Student: The target is a cyanovirin-N domain-containing protein from Agaricomycetes, with this sequence: MKFFTASLLSLSAVVLSVMGSTIPPATWTRIEDVSSEVNGNITALEKRGGPEYVTCYNSGTKIDRAPSVTCIDNFCASVFGTRLAPGQTVALRYYWGSFTILLSAQAINGCSWSIDKNCNRLLRKPLDECNTRGENGKQGGYVTDLCGQWRYDPGSNGSDE

The starting binder is a nanobody, with this sequence: DVQLVESGGGLVQPGGSLRLSCAASGRTISRLDTGWFRQAPGKAREFVVAINRFGKTKDAVSLEGRFTISRDNAKNTVYLQINSLRPEDTAVYYCASTERVLGDYLYLPEYYDYWGQGTLVTVSS

Computed backbone of the complex, before any changes:
Amino acid sequence: MKFFTASLLSLSAVVLSVMGSTIPPATWTRIEDVSSEVNGNITALEKRGGPEYVTCYNSGTKIDRAPSVTCIDNFCASVFGTRLAPGQTVALRYYWGSFTILLSAQAINGCSWSIDKNCNRLLRKPLDECNTRGENGKQGGYVTDLCGQWRYDPGSNGSDE
Amino acid sequence: DVQLVESGGGLVQPGGSLRLSCAASGRTISRLDTGWFRQAPGKAREFVVAINRFGKTKDAVSLEGRFTISRDNAKNTVYLQINSLRPEDTAVYYCASTERVLGDYLYLPEYYDYWGQGTLVTVSS
């Protein structure tokens, strides 16, 4: 009994130490606020609907879908209700070990609007409509309508492409 | 450099209310994540409530919603409203902020770069 118990403890301790030191991060480790502000006398147009056009990146960093979903969910929860003045961008860069994920929402064409429940759906459009040769290998893109542009952009450390 | 100055502490009776102020300078609070912490004598510093730069809040569940954070961007000031005060709320209350986006880590004091001097709240018996 004592001999068997001592052997199991020694092996478990060594294995856990080695495996723990080599495990890649399970989530983002840092978030950087890279939002822009605009000072303008431009009269804001009312928010509108309309067609949504997805543009895909064809080069740059490729990453898995799962980290991207995690960051999109955090971004949309964090920025919900933020008012965008004309030309303003709310943007966060997520650091995830060797790669980054840039997420942004921008008011365009003189429009002003508030980030709402569509944030998740809109950012998932370039995630799921681009790089469709499987679930992973995501290079990102952006979706544009009359009043907004939503960007999902994987990068390497210190790069957004 | 960011500076934080707390005010509004004092002696109050149980069941009372108090509003603490945290005046910031050197950076607009719209670019800061801000939290309130407290420390009772002989105890570790404890998270109370925080507000991220986008206006989303997180509070300590154990405090039962008695503590509310708000801000006034025009005055560059963050507030802590304390309701239904209890003797165990006696502590030094600290305002803290950071230019980092804390995300899910708003409750961890080691992630805050700027701290005020603290303001004492005493709930008399």

Where do they meet?

Tutor: The site spans target loop residue W28, strand residues I31, D33, V90 and L92, and the helical stretch around V79. From the binder's CDR2, R53 forms a salt bridge with target D33, while F54 rests against target V79, V90 and L92. From CDR3, V101 lies against target I31 and D33, and Y105 against target W28. Numbering runs sequentially along each chain, without an antibody scheme. All structures and binding effects here are computed, and only experiments could confirm them.

Student: What does F54Y do in the binder's CDR2?

Tutor: It is predicted to weaken binding. F54 sits on the hydrophobic patch of target V79, V90 and L92, whereas the mutant has no reliable placement. Tyrosine adds only a hydroxyl, which may be costly to bury among these nonpolar side chains.

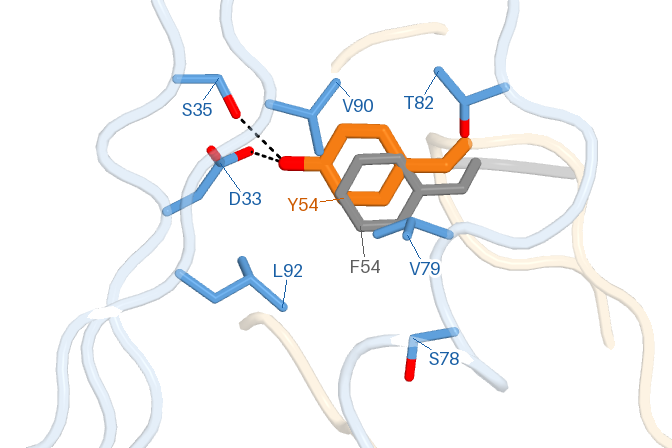
F54Y is shown near target V79, V90 and L92, with the old side chain gray, the new one orange and target residues blue. Dashes in these pictures mark polar contacts in a single prediction; the text counts only contacts that most of the models share.

Student: And F54H, at the same position?

Tutor: This substitution is expected to reduce affinity. No dependable pose emerges to replace the phenylalanine's contacts with target V79, V90 and L92. Histidine keeps a flat ring, but a smaller, more polar one probably suits that patch less well.

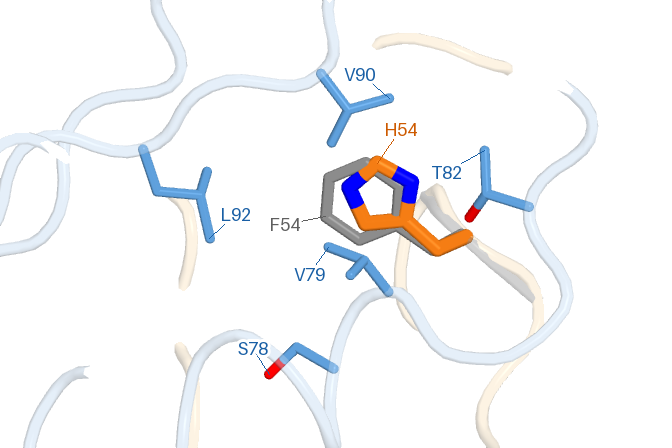
F54H is laid onto the earlier pose, beside target V79, V90 and L92.

Student: How about R31V in CDR1?

Tutor: Binding is predicted to weaken. Binder R31 only brushes target D33, S35 and E37, and the valine mutant cannot be placed with confidence. Two of those neighbours are acidic, so arginine may supply an attraction that a short, neutral side chain cannot.

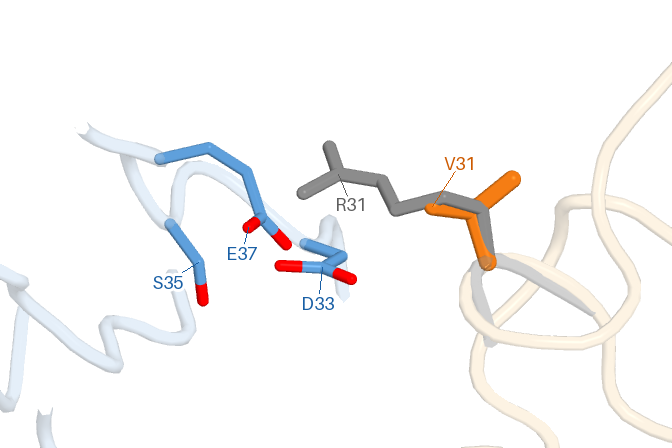
R31V is overlaid on the earlier pose, near target D33, S35 and E37.

Student: What happens with V101I in CDR3?

Tutor: It is expected to reduce affinity. V101 fits against target I31 and D33, while the mutant's binding mode is uncertain. Isoleucine has similar chemistry with one more carbon, so space may be limited here.

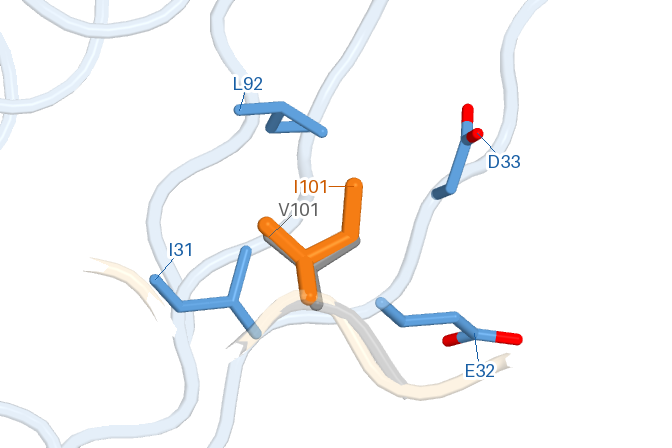
V101I is superimposed on the earlier pose, with target I31, D33 and L92.

Student: Back in CDR2, what about F54L?

Tutor: Leucine is predicted to weaken binding, so the starting design remains our template, the best so far on which each mutant is built. The fit against target V79, V90 and L92 gives way to an unreliable pose. Hydrophobicity alone seems insufficient, and phenylalanine's size and flat shape probably matter too.

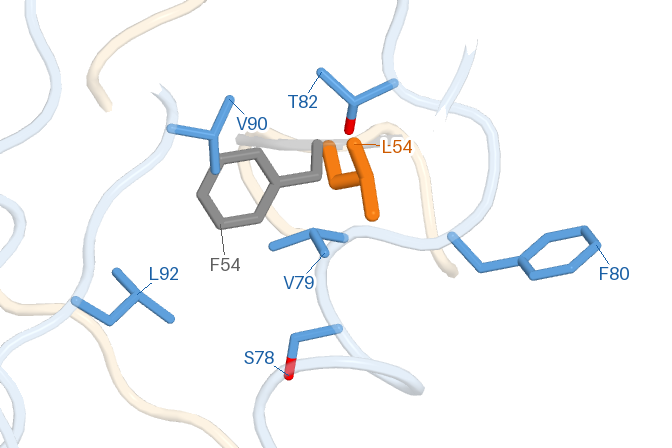
F54L is laid onto the earlier pose, among target V79, V90 and L92.

Student: How does D104W in CDR3 fare?

Tutor: It is predicted to strengthen binding, and this mutant becomes the template. Aspartate only grazes target W28 and N74, whereas tryptophan settles against both and against target D73. The broad indole probably buries more surface, and removing a negative charge near target D73 may also help.

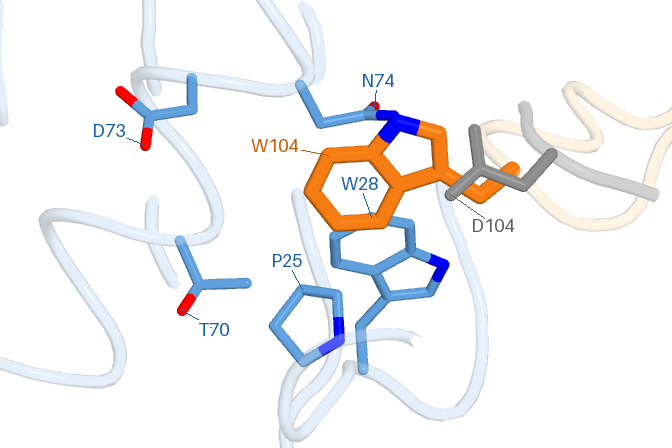
D104W is shown with target W28, D73 and N74.

Student: What about G103Y, next door?

Tutor: Affinity is expected to fall sharply. Binder G103 lightly touches target W28, I31 and N74, and with tyrosine there is no trustworthy pose. The ring may not fit so close to the target, or the loop may need glycine's backbone freedom.

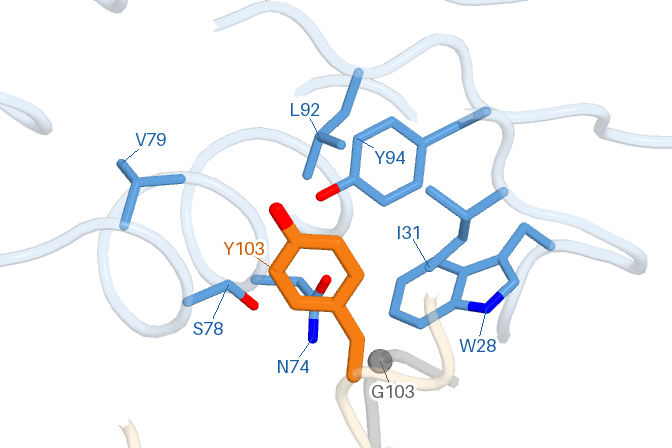
G103Y is overlaid on the earlier pose, near target W28, I31 and N74.

Student: And N52F in CDR2?

Tutor: That is predicted to weaken binding greatly. Binder N52 makes a hydrogen bond to the backbone of target S78, and the mutant's placement is unresolved. A phenyl ring cannot make that bond, and its bulk may also crowd the target helix.

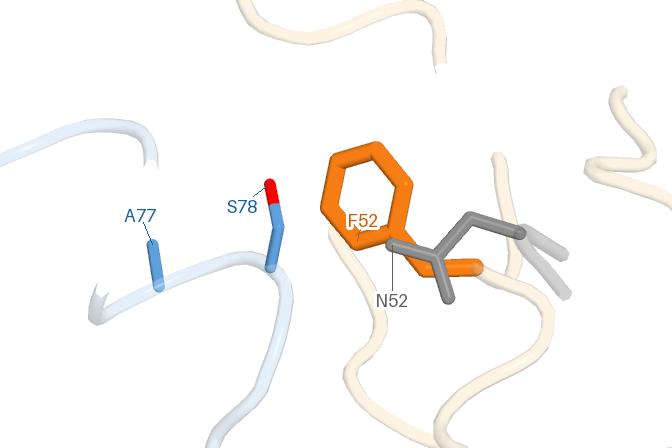
N52F appears beside target A77 and S78.

Student: What does V101I do in the template that carries W104?

Tutor: Here it is expected to reduce affinity severely. V101 now meets target L92 as well as I31 and D33, and the isoleucine mutant again lacks a credible pose. Losses in both backgrounds suggest a space sized for valine.

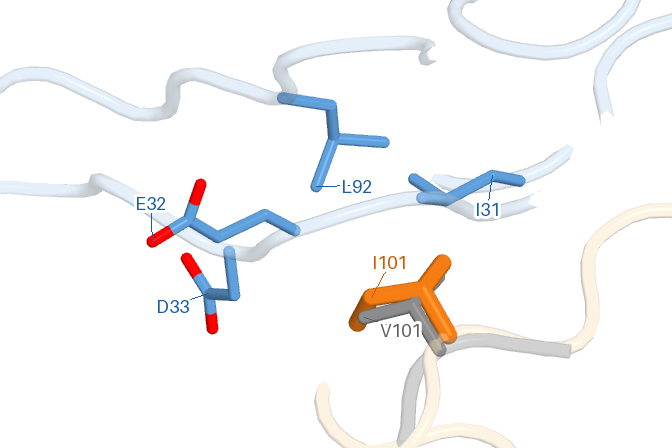
V101I is shown with target I31, D33 and L92.

Student: How about L102D in CDR3?

Tutor: The prediction is weaker binding. L102 makes only glancing contact with target I31, and the mutant has no well-defined position on the target. A charge may be unwelcome beside that nonpolar residue, or leucine may help shape the binder's loop.

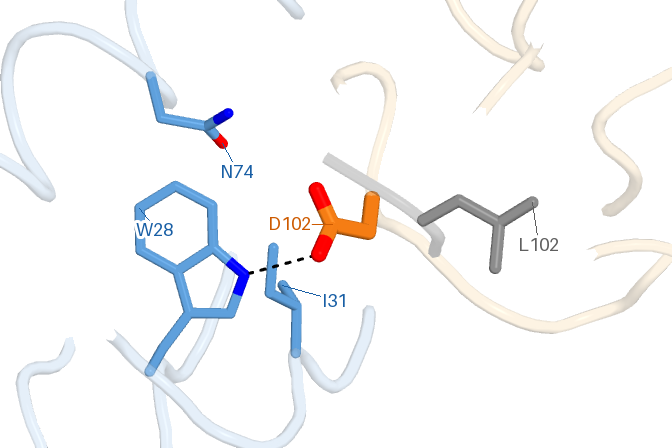
L102D appears near target W28, I31 and N74.

Student: What comes of F54M in CDR2?

Tutor: Methionine is predicted to weaken binding markedly. In this template F54 contacts target S78, V79, V90 and L92, while the mutant cannot be reliably positioned. A flexible chain apparently cannot replace the ring. Together with tyrosine, histidine and leucine, this suggests a preference for a side chain both aromatic and nonpolar.

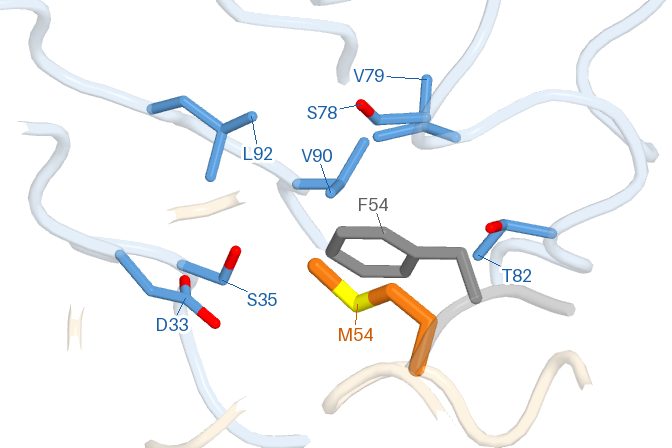
F54M is shown among target S78, V79, V90 and L92.

Student: And Y107D in CDR3?

Tutor: It is expected to enhance affinity, and D107 joins W104 in the template. Neither tyrosine nor aspartate keeps a consistent contact with the target, so the contacts do not explain the gain. An effect on loop shape or overall charge is possible.

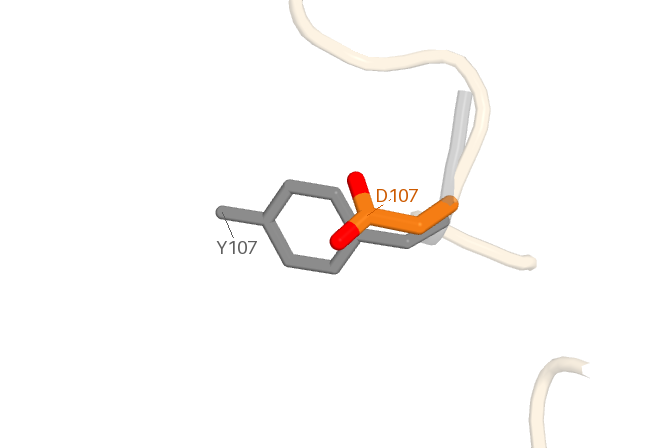
Y107D is shown with the old binder laid onto the new pose and no target residue close enough to draw.

Student: What does L102G do in that loop?

Tutor: It is predicted to weaken binding substantially. Neither leucine in this template nor glycine in the mutant steadily touches the target, so the cause seems indirect. Since aspartate also fares worse here, leucine may support the conformation of CDR3.

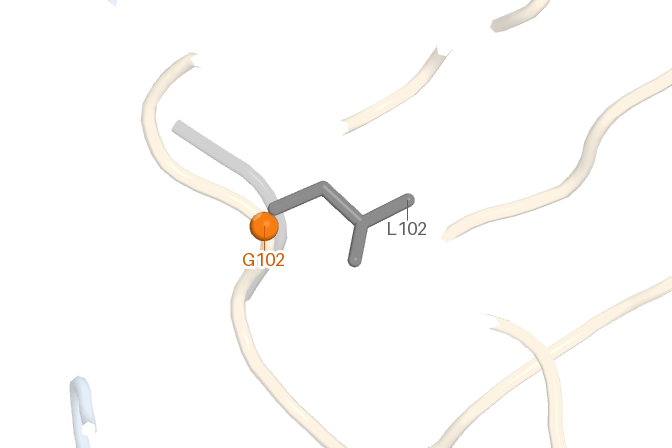
L102G is shown with no target residue within drawing range.

Student: How does W104Q, also in CDR3, turn out?

Tutor: A large reduction in affinity is expected. W104 by now lies against target W28, D73, N74 and A77, whereas the glutamine mutant finds no convincing pose. Glutamine is neutral too, so tryptophan's advantage over the original aspartate probably owes much to its broad ring, beyond any removal of charge.

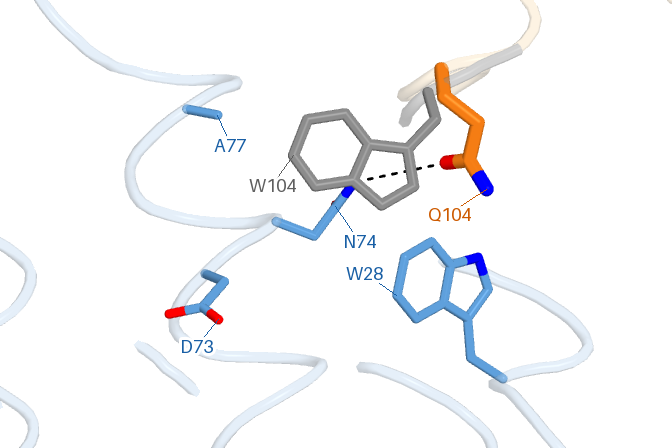
W104Q appears with target W28, D73, N74 and A77.

Student: What about L108Y, further along CDR3?

Tutor: Predicted binding is essentially unchanged, and the template keeps L108. Neither side chain has a lasting contact with the target, which is consistent with some tolerance at this position.

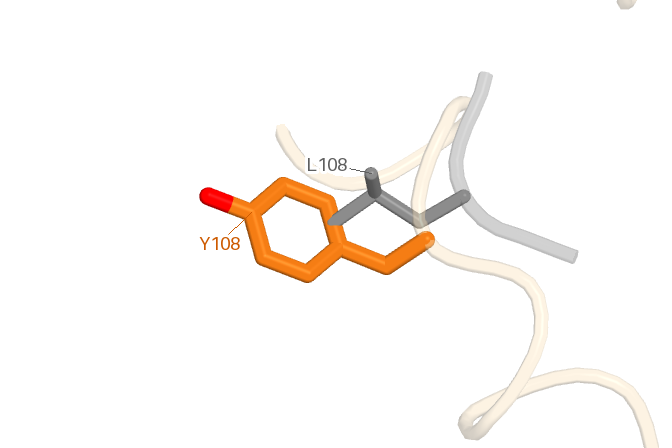
L108Y is shown with no target residue near enough to include.

Student: And K56V in CDR2?

Tutor: This substitution is predicted to strengthen binding, so V56 is carried into the template. Lysine only skims target A77 and S78, while valine sits firmly against S78. A compact, branched side chain may fit the helix surface at less cost than a long, flexible, charged one.

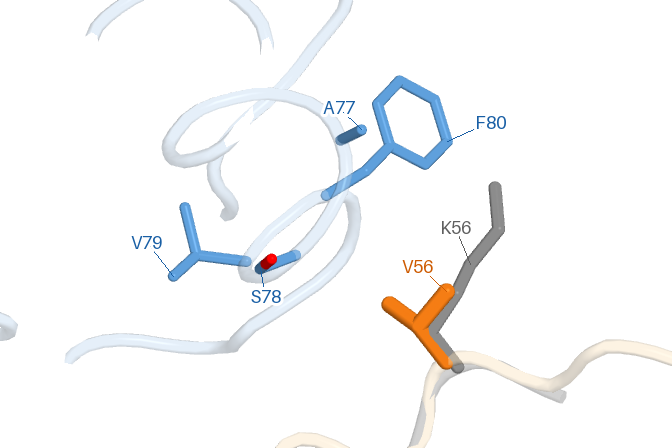
K56V is shown beside target A77, S78, V79 and F80.

Student: What happens with Y112F in CDR3?

Tutor: Affinity is expected to stay about the same, and the template retains Y112. Neither ring engages the target consistently. The modelled pose shifts, but losing the hydroxyl brings no clear benefit or cost.

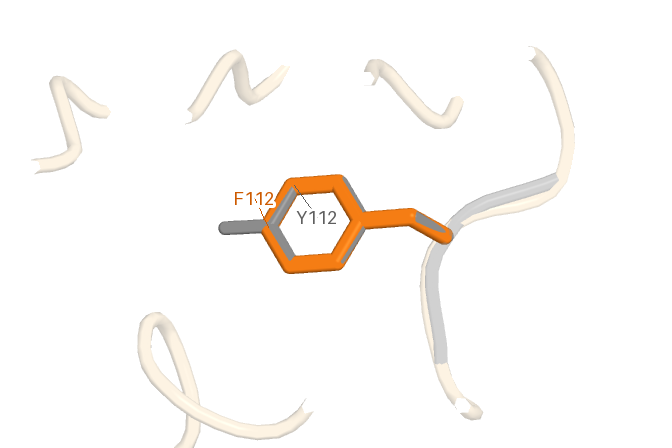
Y112F is shown with the old binder laid onto the new pose and no target residue in drawing range.

Student: How about G103A in CDR3?

Tutor: It is predicted to weaken binding, so G103 stays. Glycine lightly contacts target I31, N74 and S78. Alanine brushes those and target W28, and the pose shifts. With a methyl group unfavourable and tyrosine much more so, tight space or a backbone shape suited to glycine seems likely.

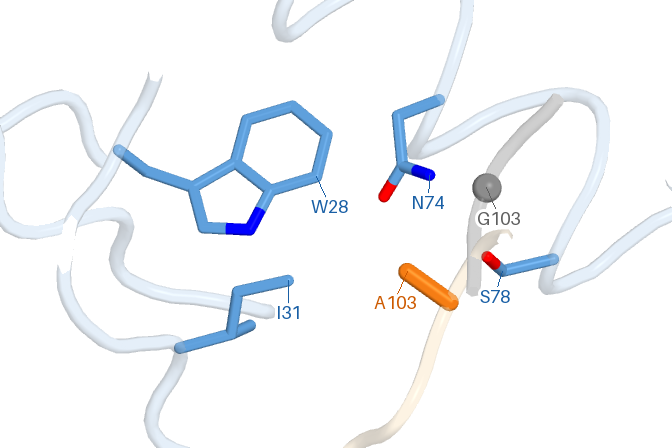
G103A appears among target W28, I31, N74 and S78.

Student: Which design comes out best overall?

Tutor: The template carrying K56V, D104W and Y107D. It is predicted to bind far more strongly than the starting nanobody, with moderate confidence in the modelled interface. Its sequence is: DVQLVESGGGLVQPGGSLRLSCAASGRTISRLDTGWFRQAPGKAREFVVAINRFGVTKDAVSLEGRFTISRDNAKNTVYLQINSLRPEDTAVYYCASTERVLGWYLDLPEYYDYWGQGTLVTVSS

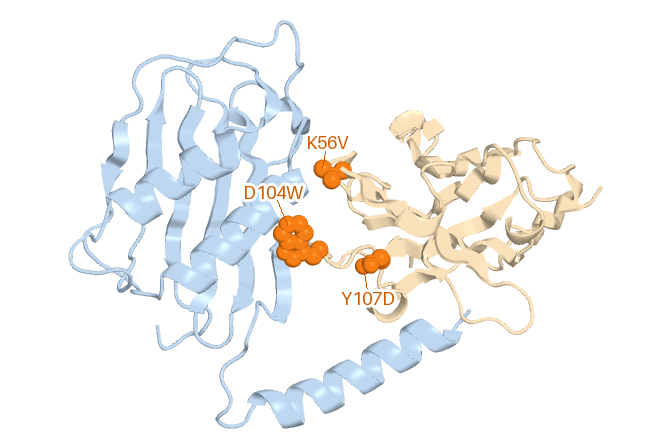
The whole final complex is shown with the target pale blue, the binder pale orange and the side chains from K56V, D104W and Y107D as orange spheres.

Student: So what does this target want from a binder?

Tutor: The predictions favour two aromatic anchors: phenylalanine at binder position 54 on target V79, V90 and L92, and tryptophan at 104 against target W28, D73, N74 and A77. Binder Y105 also leans on target W28. Compact valines fill out the fit, with V101 against target I31, D33 and L92, and V56 against target S78.

Polar contacts complete the modelled interface. Binder R31 and R53 form salt bridges with target E37 and D33 respectively, and binder N52 hydrogen-bonds to the backbone of target S78. Within CDR3, the predictions prefer glycine at 103, along with leucine at 102 and aspartate at 107, although those two have no steady target contact.

They argue against trading either anchor for a more polar or nonaromatic side chain, adding bulk at binder positions 101 or 103, and putting hydrophobic residues in place of R31 or N52. They also caution against treating a residue such as binder L102 as dispensable just because it hardly meets the target.